# Editing a minibinder against an archaeal PadR-like transcriptional regulator

The target, a PadR-like family transcriptional regulator from Archaea: MQLKEKNLYKGIIYLTLLGIGESMGIRDKVNRELRSGLYTLFILKSVDALGKTYGYEIIKYIERKSDGRIKMKDATVYPVLRYLDRHKILKSFWATTGSGVPRKYYALTDEGKKLLKELIDDYRVLEKLAKNILEVGE

The starting binder: LLDIVLDAIEDYKQPIKMIEKSKDGKNKKKNKEEALAYFYKFIFELFDEYEASEKEKIIVYKIVEAAQ

Predicted starting complex, target first:
Amino acid sequence: MQLKEKNLYKGIIYLTLLGIGESMGIRDKVNRELRSGLYTLFILKSVDALGKTYGYEIIKYIERKSDGRIKMKDATVYPVLRYLDRHKILKSFWATTGSGVPRKYYALTDEGKKLLKELIDDYRVLEKLAKNILEVGE
Amino acid sequence: LLDIVLDAIEDYKQPIKMIEKSKDGKNKKKNKEEALAYFYKFIFELFDEYEASEKEKIIVYKIVEAAQ
Repeated sequence: MQLKEKNLYKGIIYLTLLGIGESMGIRDKVNRELRSGLYTLFILKSVDALGKTYGYEIIKYIERKSDGRIKMKDATVYPVLRYLDRHKILKSFWATTGSGVPRKYYALTDEGKKLLKELIDDYRVLEKLAKNILEVGE
Repeated sequence: LLDIVLDAIEDYKQPIKMIEKSKDGKNKKKNKEEALAYFYKFIFELFDEYEASEKEKIIVYKIVEAAQ
């Protein structure tokens, strides 16, 4: 039983008050889901563009390419990198640059390069389908 | 959540090994402290990202403690 289903809230009034208090509204929730559905593709493309790279650099690359609109956290990027590493889409190794803490570097495997190309093609089809369904211009 | 924590524990151990093998004795303690701080910062970010319950946090803390 979700809090918003309680009778004391009369539904709309309580949800409105929570929204004023910085509660995540339905628009923000749906937008998060929409963007996160592409994060794996964005991360893969970033590794391709950067070559041998690591999480912080990937985060900054995506931030730059999105004109600051997408600022990912380590907690968002790391699970994707580990998942892709386990499935041999990425390969990884540890290295130190300078005297600091070692970093885990990632690069695309041959399978990863093939997958990225396939996923970009799939995105192009999805984009066309979405334009038709949403009745937006070409 | 748990899969990602186990992955992070494994990945945290590797830089510790590299720091221990380093010839830079003065920076070993600092670099170990930085690695540990990054690890816990990451764990807290995971709790937030996954909206971890207090019960899930306690399980994670126990797993992290046991891995050390």

All structures and binding effects here are model predictions, and experiments might show something different.

## D7A+I19V

D7A+I19V was predicted to impair binding. In the binder's first helix, D7 had formed salt bridges with target R82 and R86, while I19 had rested against target P102. The variant could not be placed reliably, so its contacts were unknown. Losing a carboxylate beside arginines was a plausible cost, though the shorter valine may also have contributed.

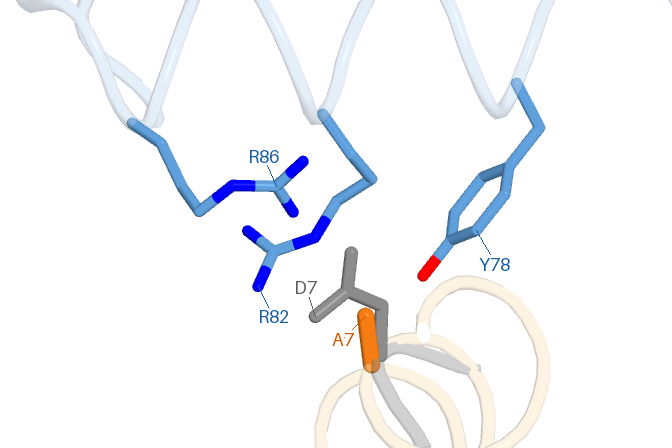
D7A overlaid on the earlier pose near target Y78, R82 and R86, with the old side chain gray, the new one orange and target residues blue. Dashes in these pictures mark polar contacts in a single prediction; some don't hold up in repeat predictions, and the text doesn't count them.

## Q14Y+N31L

Q14Y+N31L was predicted to be neutral. Binder Q14 had touched target W94, and the tyrosine reached P102 as well. In the second helix, leucine gave up N31's hydrogen bond to the backbone of target S99, and binder D11 lost its salt bridge to target R82. Gains and losses may have cancelled, and the starting design remained the incumbent.

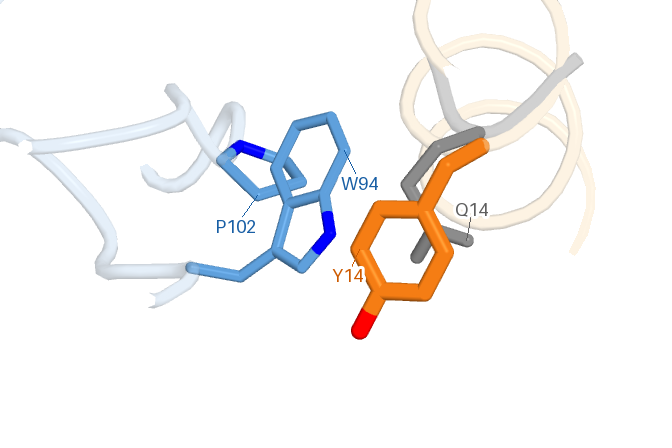
Q14Y beside target W94 and P102, with the old binder overlaid on the new pose.

## D11A+E34A

With D11A+E34A, the modelled interaction got much weaker. Binder D11 had hydrogen-bonded to target Y78, paired with R82 and K104, and lain against W94, whereas binder E34 had only grazed target V101. No dependable pose emerged. Alanine can make none of those polar bonds, making D11A the likelier cause.

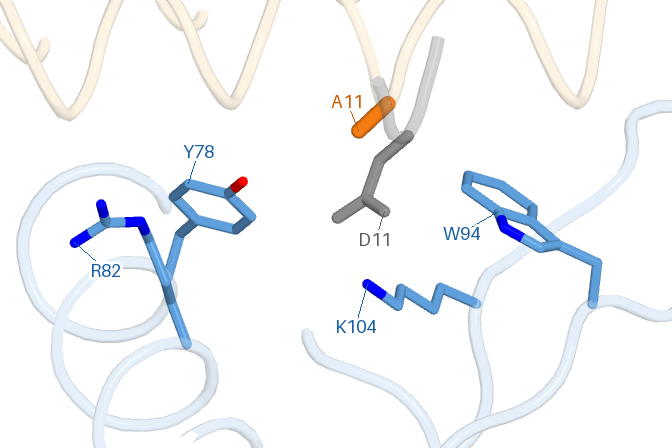
D11A among target Y78, R82, W94 and K104.

## Q14W+E45S

Q14W+E45S was predicted to be very harmful. Binder Q14 had met target W94, and binder E45 had hydrogen-bonded to the backbone of target A75 despite the like charge of nearby D74. The variant's placement was uncertain. Serine may have been too short to keep that bond, or tryptophan too bulky where tyrosine had been tolerated.

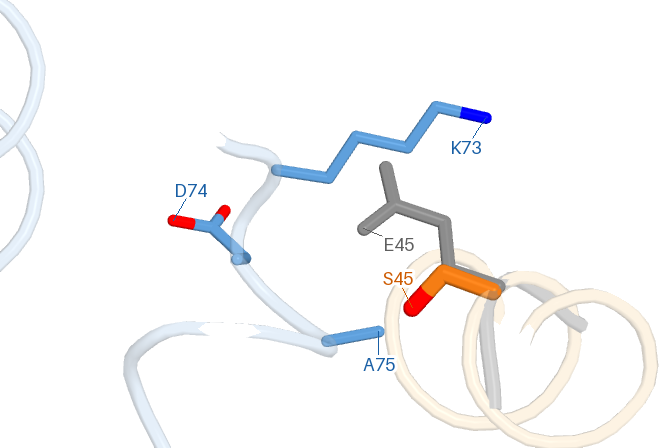
E45S overlaid on the earlier pose near target K73, D74 and A75.

## P15A+E65K

P15A+E65K was predicted to boost binding greatly, and it became the incumbent. Binder P15 had touched target W94 and P102; alanine kept only W94. Binder D7 gained a backbone hydrogen bond with target R82, and binder Y38 settled against target D74.

Proline lacks the amide hydrogen that a helix needs, so alanine may have steadied the first helix. Position 65, in the third helix, made no lasting target contact before or after, but its charge reversal could have acted indirectly.

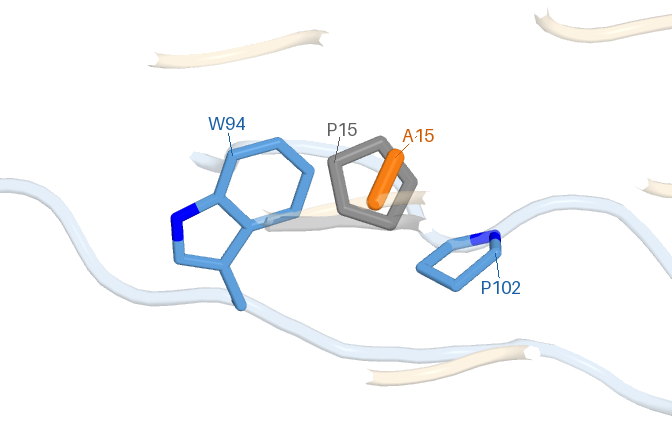
P15A beside target W94 and P102, with the old binder overlaid on the new pose.

## M18I+Y40I

M18I+Y40I left predicted binding essentially unchanged and was not kept. Isoleucine at binder position 18 covered target W94 and P102 just as methionine had, suggesting that either nonpolar side chain suited those rings. Binder Y40's contact with target L8 disappeared at no evident net cost.

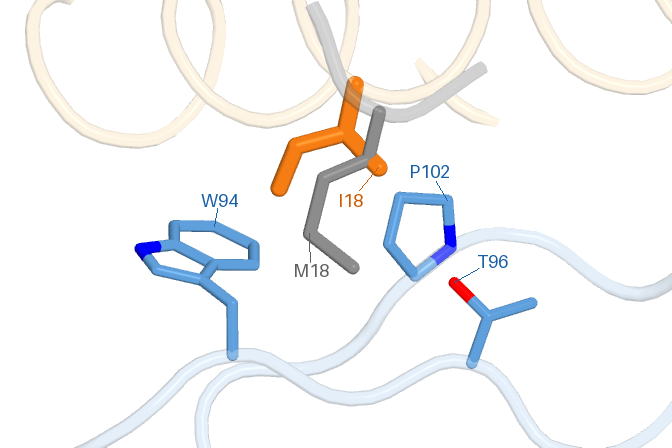
M18I near target W94, T96 and P102.

## A8D+D48M

The model rated A8D+D48M strongly deleterious. Binder A8 had sat against target Y78, with a backbone hydrogen bond to it, and binder D48 had formed a salt bridge with target K73. The variant found no convincing pose. Pressing a charge against an aromatic ring and removing an ion pair were both plausible penalties.

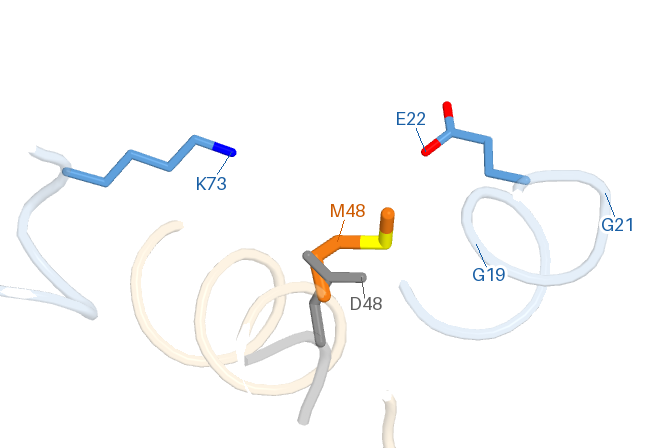
D48M with target K73, G19, G21 and E22.

## F42Y+F44W

F42Y+F44W was predicted to diminish binding. Tyrosine at binder position 42 kept phenylalanine's contacts with target D74, A75 and Y78. Binder F44 had leaned on target I12 and L15, but tryptophan only brushed L15. Although binder E51 gained a salt bridge with target R32, binder I4 and D7 both lost hold of target Y78. The larger side chains may have disturbed the fit around that ring.

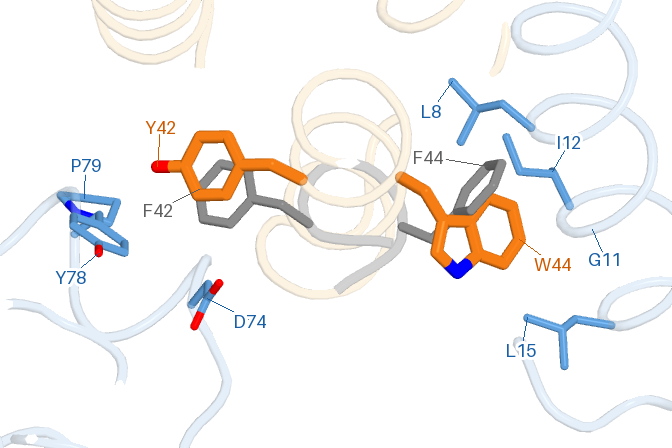
F42Y+F44W with target L8, I12, L15, D74, Y78 and P79.

## E49L+Y50Q

E49L+Y50Q was predicted to be harmless, but offered no gain and was set aside. Binder E49 had paired with target R32 and hydrogen-bonded to T76; leucine retained only the contact with A75. Glutamine lost binder Y50's glancing touch on target P79. These interactions appeared dispensable.

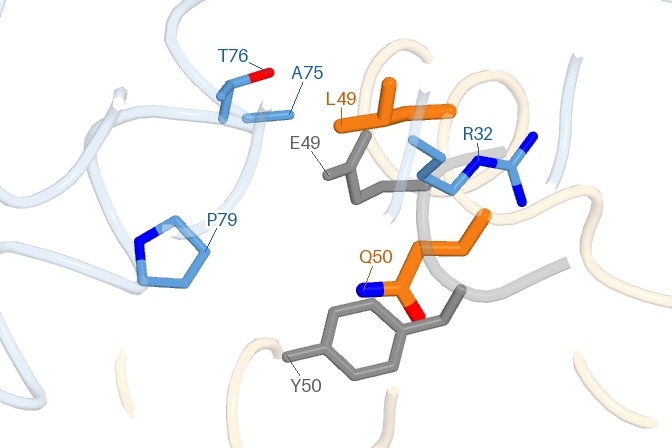
E49L+Y50Q near target R32, A75, T76 and P79.

## M18I+F42L

M18I+F42L was predicted to improve binding, and both edits were carried into the new incumbent. Binder I18 again preserved the contacts with target W94 and P102. Leucine at binder position 42 stayed against target D74 and Y78 but released A75. Nearby, binder K41 gained a salt bridge to target D74 as binder Y38 lost a hydrogen bond to it. Binder D11 shifted its packing from target Y78 to K104.

A smaller nonpolar side chain may have let the second helix seat better. The earlier neutral result with M18I pointed toward F42L, although neither edit was tested alone.

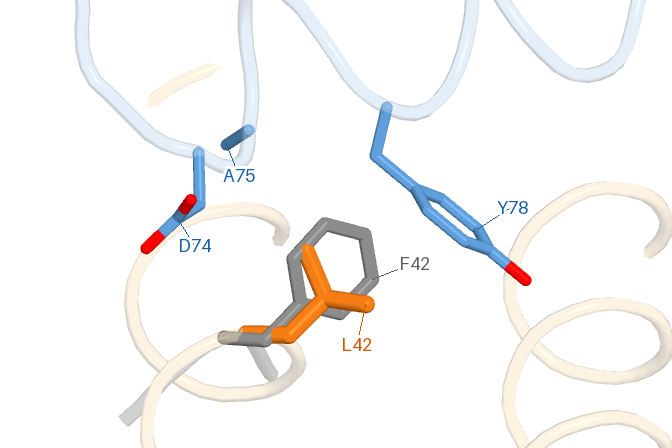
F42L beside target D74, A75 and Y78.

## D7M+D11Y

For D7M+D11Y, the modelled interaction became far weaker. Binder D7 had been paired with target R86, and binder D11 with target R82 and K104. Both replacements were uncharged, and no trustworthy pose remained. As with the alanine edits at these positions, the result suggested that this basic patch needed acidic partners.

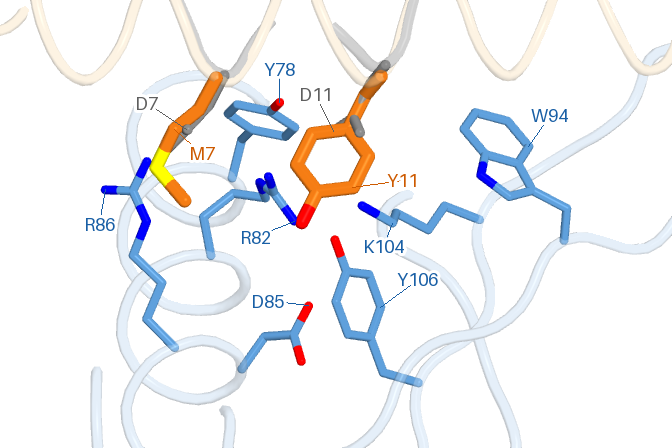
D7M+D11Y overlaid on the earlier pose near target Y78, R82, R86, W94 and K104.

## L42T+E49R

L42T+E49R was predicted to impair binding severely. Threonine at binder position 42 scarcely reached target D74 and Y78, which leucine had covered. Binder E49 had only skimmed target A75 and T76; arginine lay against both and made a backbone hydrogen bond with R32, but brought positive charges together there. Binder D11 also lost its salt bridge to target R82. Poor filling, repulsion or both could have been responsible.

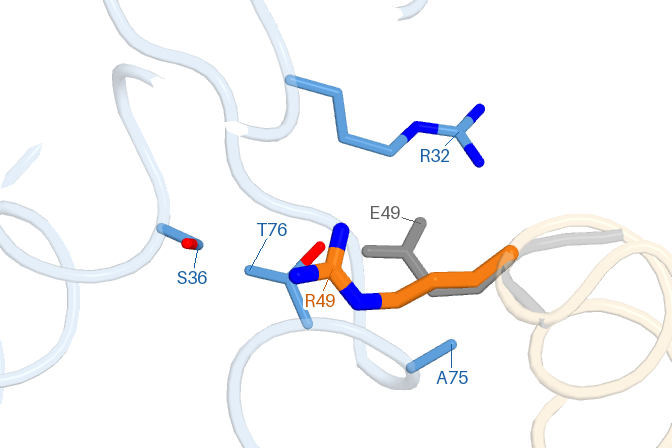
E49R near target R32, S36, A75 and T76, with the old binder overlaid on the new pose.

## L42W+E51M

A steep loss of binding was predicted for L42W+E51M, and its pose was unresolved. Binder L42 had fitted against target D74 and Y78, where tryptophan may have been too large. In the binder's loop, methionine also removed the charge with which E51 had engaged target R32.

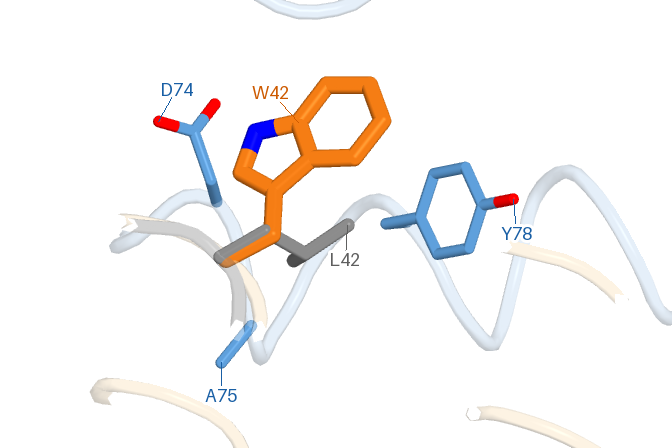
L42W overlaid on the earlier pose near target D74, A75 and Y78.

## D11E+L42F

D11E+L42F was predicted to be highly deleterious. Glutamate at binder position 11 kept the hydrogen bond to target Y78 and the salt bridges to R82 and K104, and phenylalanine at 42 regained target A75. However, the pose shifted, and binder E45 stopped packing against A75. These contacts did little to explain so large a drop, though the longer side chains may have displaced the helices.

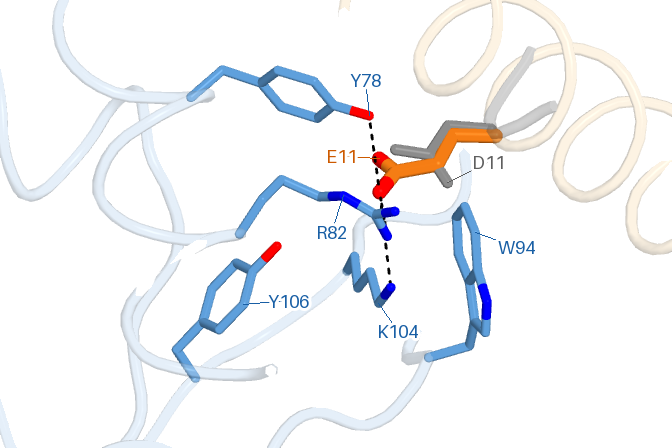
D11E among target Y78, R82, W94, K104 and Y106, with the old binder overlaid on the new pose.

## A8V+E45K

A8V+E45K was predicted to diminish binding sharply. Valine at binder position 8 still touched target Y78 but lost the backbone hydrogen bond. Lysine at 45 formed a salt bridge with target D74, giving up glutamate's hydrogen bonds to the backbone of D74 and A75. The binder moved, and its Y38 and K41 lost their contacts with D74. An attractive new ion pair apparently could not make up for the disrupted fit.

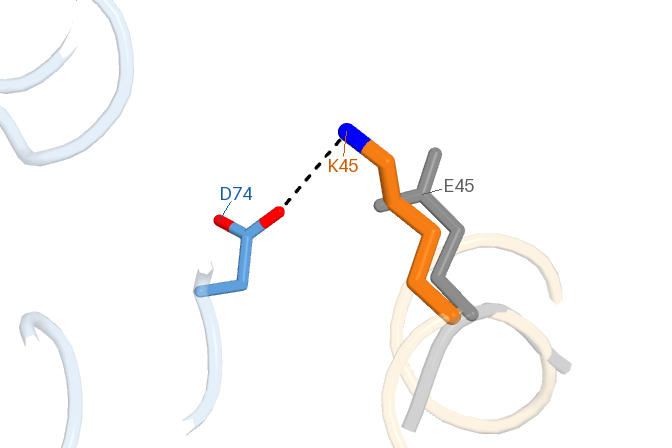
E45K beside target D74, with the old binder overlaid on the new pose.

## A15M+L42Y

A15M+L42Y made the modelled interaction much weaker. Methionine at binder position 15 reached beyond target W94 to V101 and P102, while tyrosine at 42 added contact with target A75 and a hydrogen bond to R82. Yet the pose shifted, and binder I4 and D7 lost their grip on target Y78. The same loss had accompanied the earlier tyrosine at 42, suggesting that it competed with the first helix for space.

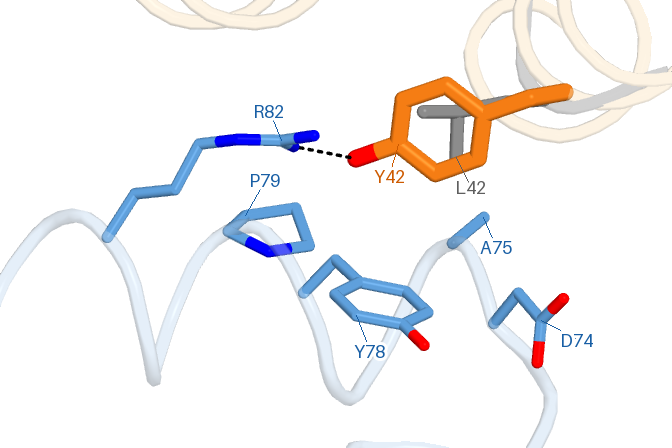
L42Y near target D74, A75, Y78, P79 and R82, with the old binder overlaid on the new pose.

## What the predictions favor

The best design carried P15A+M18I+F42L+E65K. It had a confidently modelled interface and was predicted to bind far better than the start.

The final binder: LLDIVLDAIEDYKQAIKIIEKSKDGKNKKKNKEEALAYFYKLIFELFDEYEASEKEKIIVYKIVKAAQ

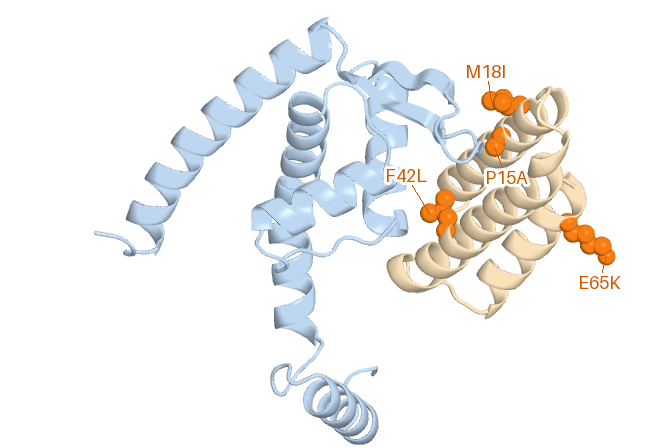
The whole final complex, with the target pale blue, the binder pale orange and side chains that differ from the start shown as orange spheres.

Because edits came in pairs, the preferences at single positions remain inferences. In the binder's first helix, the predictions favored aspartates at 7 and 11, facing target R82, R86 and K104. They also favored close contact with target Y78 through binder I4, D7 and a small A8. Against target W94 and P102, they favored alanine over proline at binder position 15, with nonpolar side chains at 18 and 19.

In the second helix, they favored a medium-sized nonpolar leucine at 42, against target D74 and Y78, and glutamate at 45 for bonding to the target backbone. Binder K41, D48 and E51 supplied complementary charges for target D74, K73 and R32, respectively. Binder positions 31, 40, 49 and 50 appeared more tolerant, though arginine at 49 was suspect.

The changes to avoid, by these predictions, were removing the first helix's interface aspartates, enlarging positions 8 or 11, replacing E45, and putting threonine or an aromatic ring in place of L42. Extra contacts brought no predicted benefit when they came at the expense of the fit around target Y78.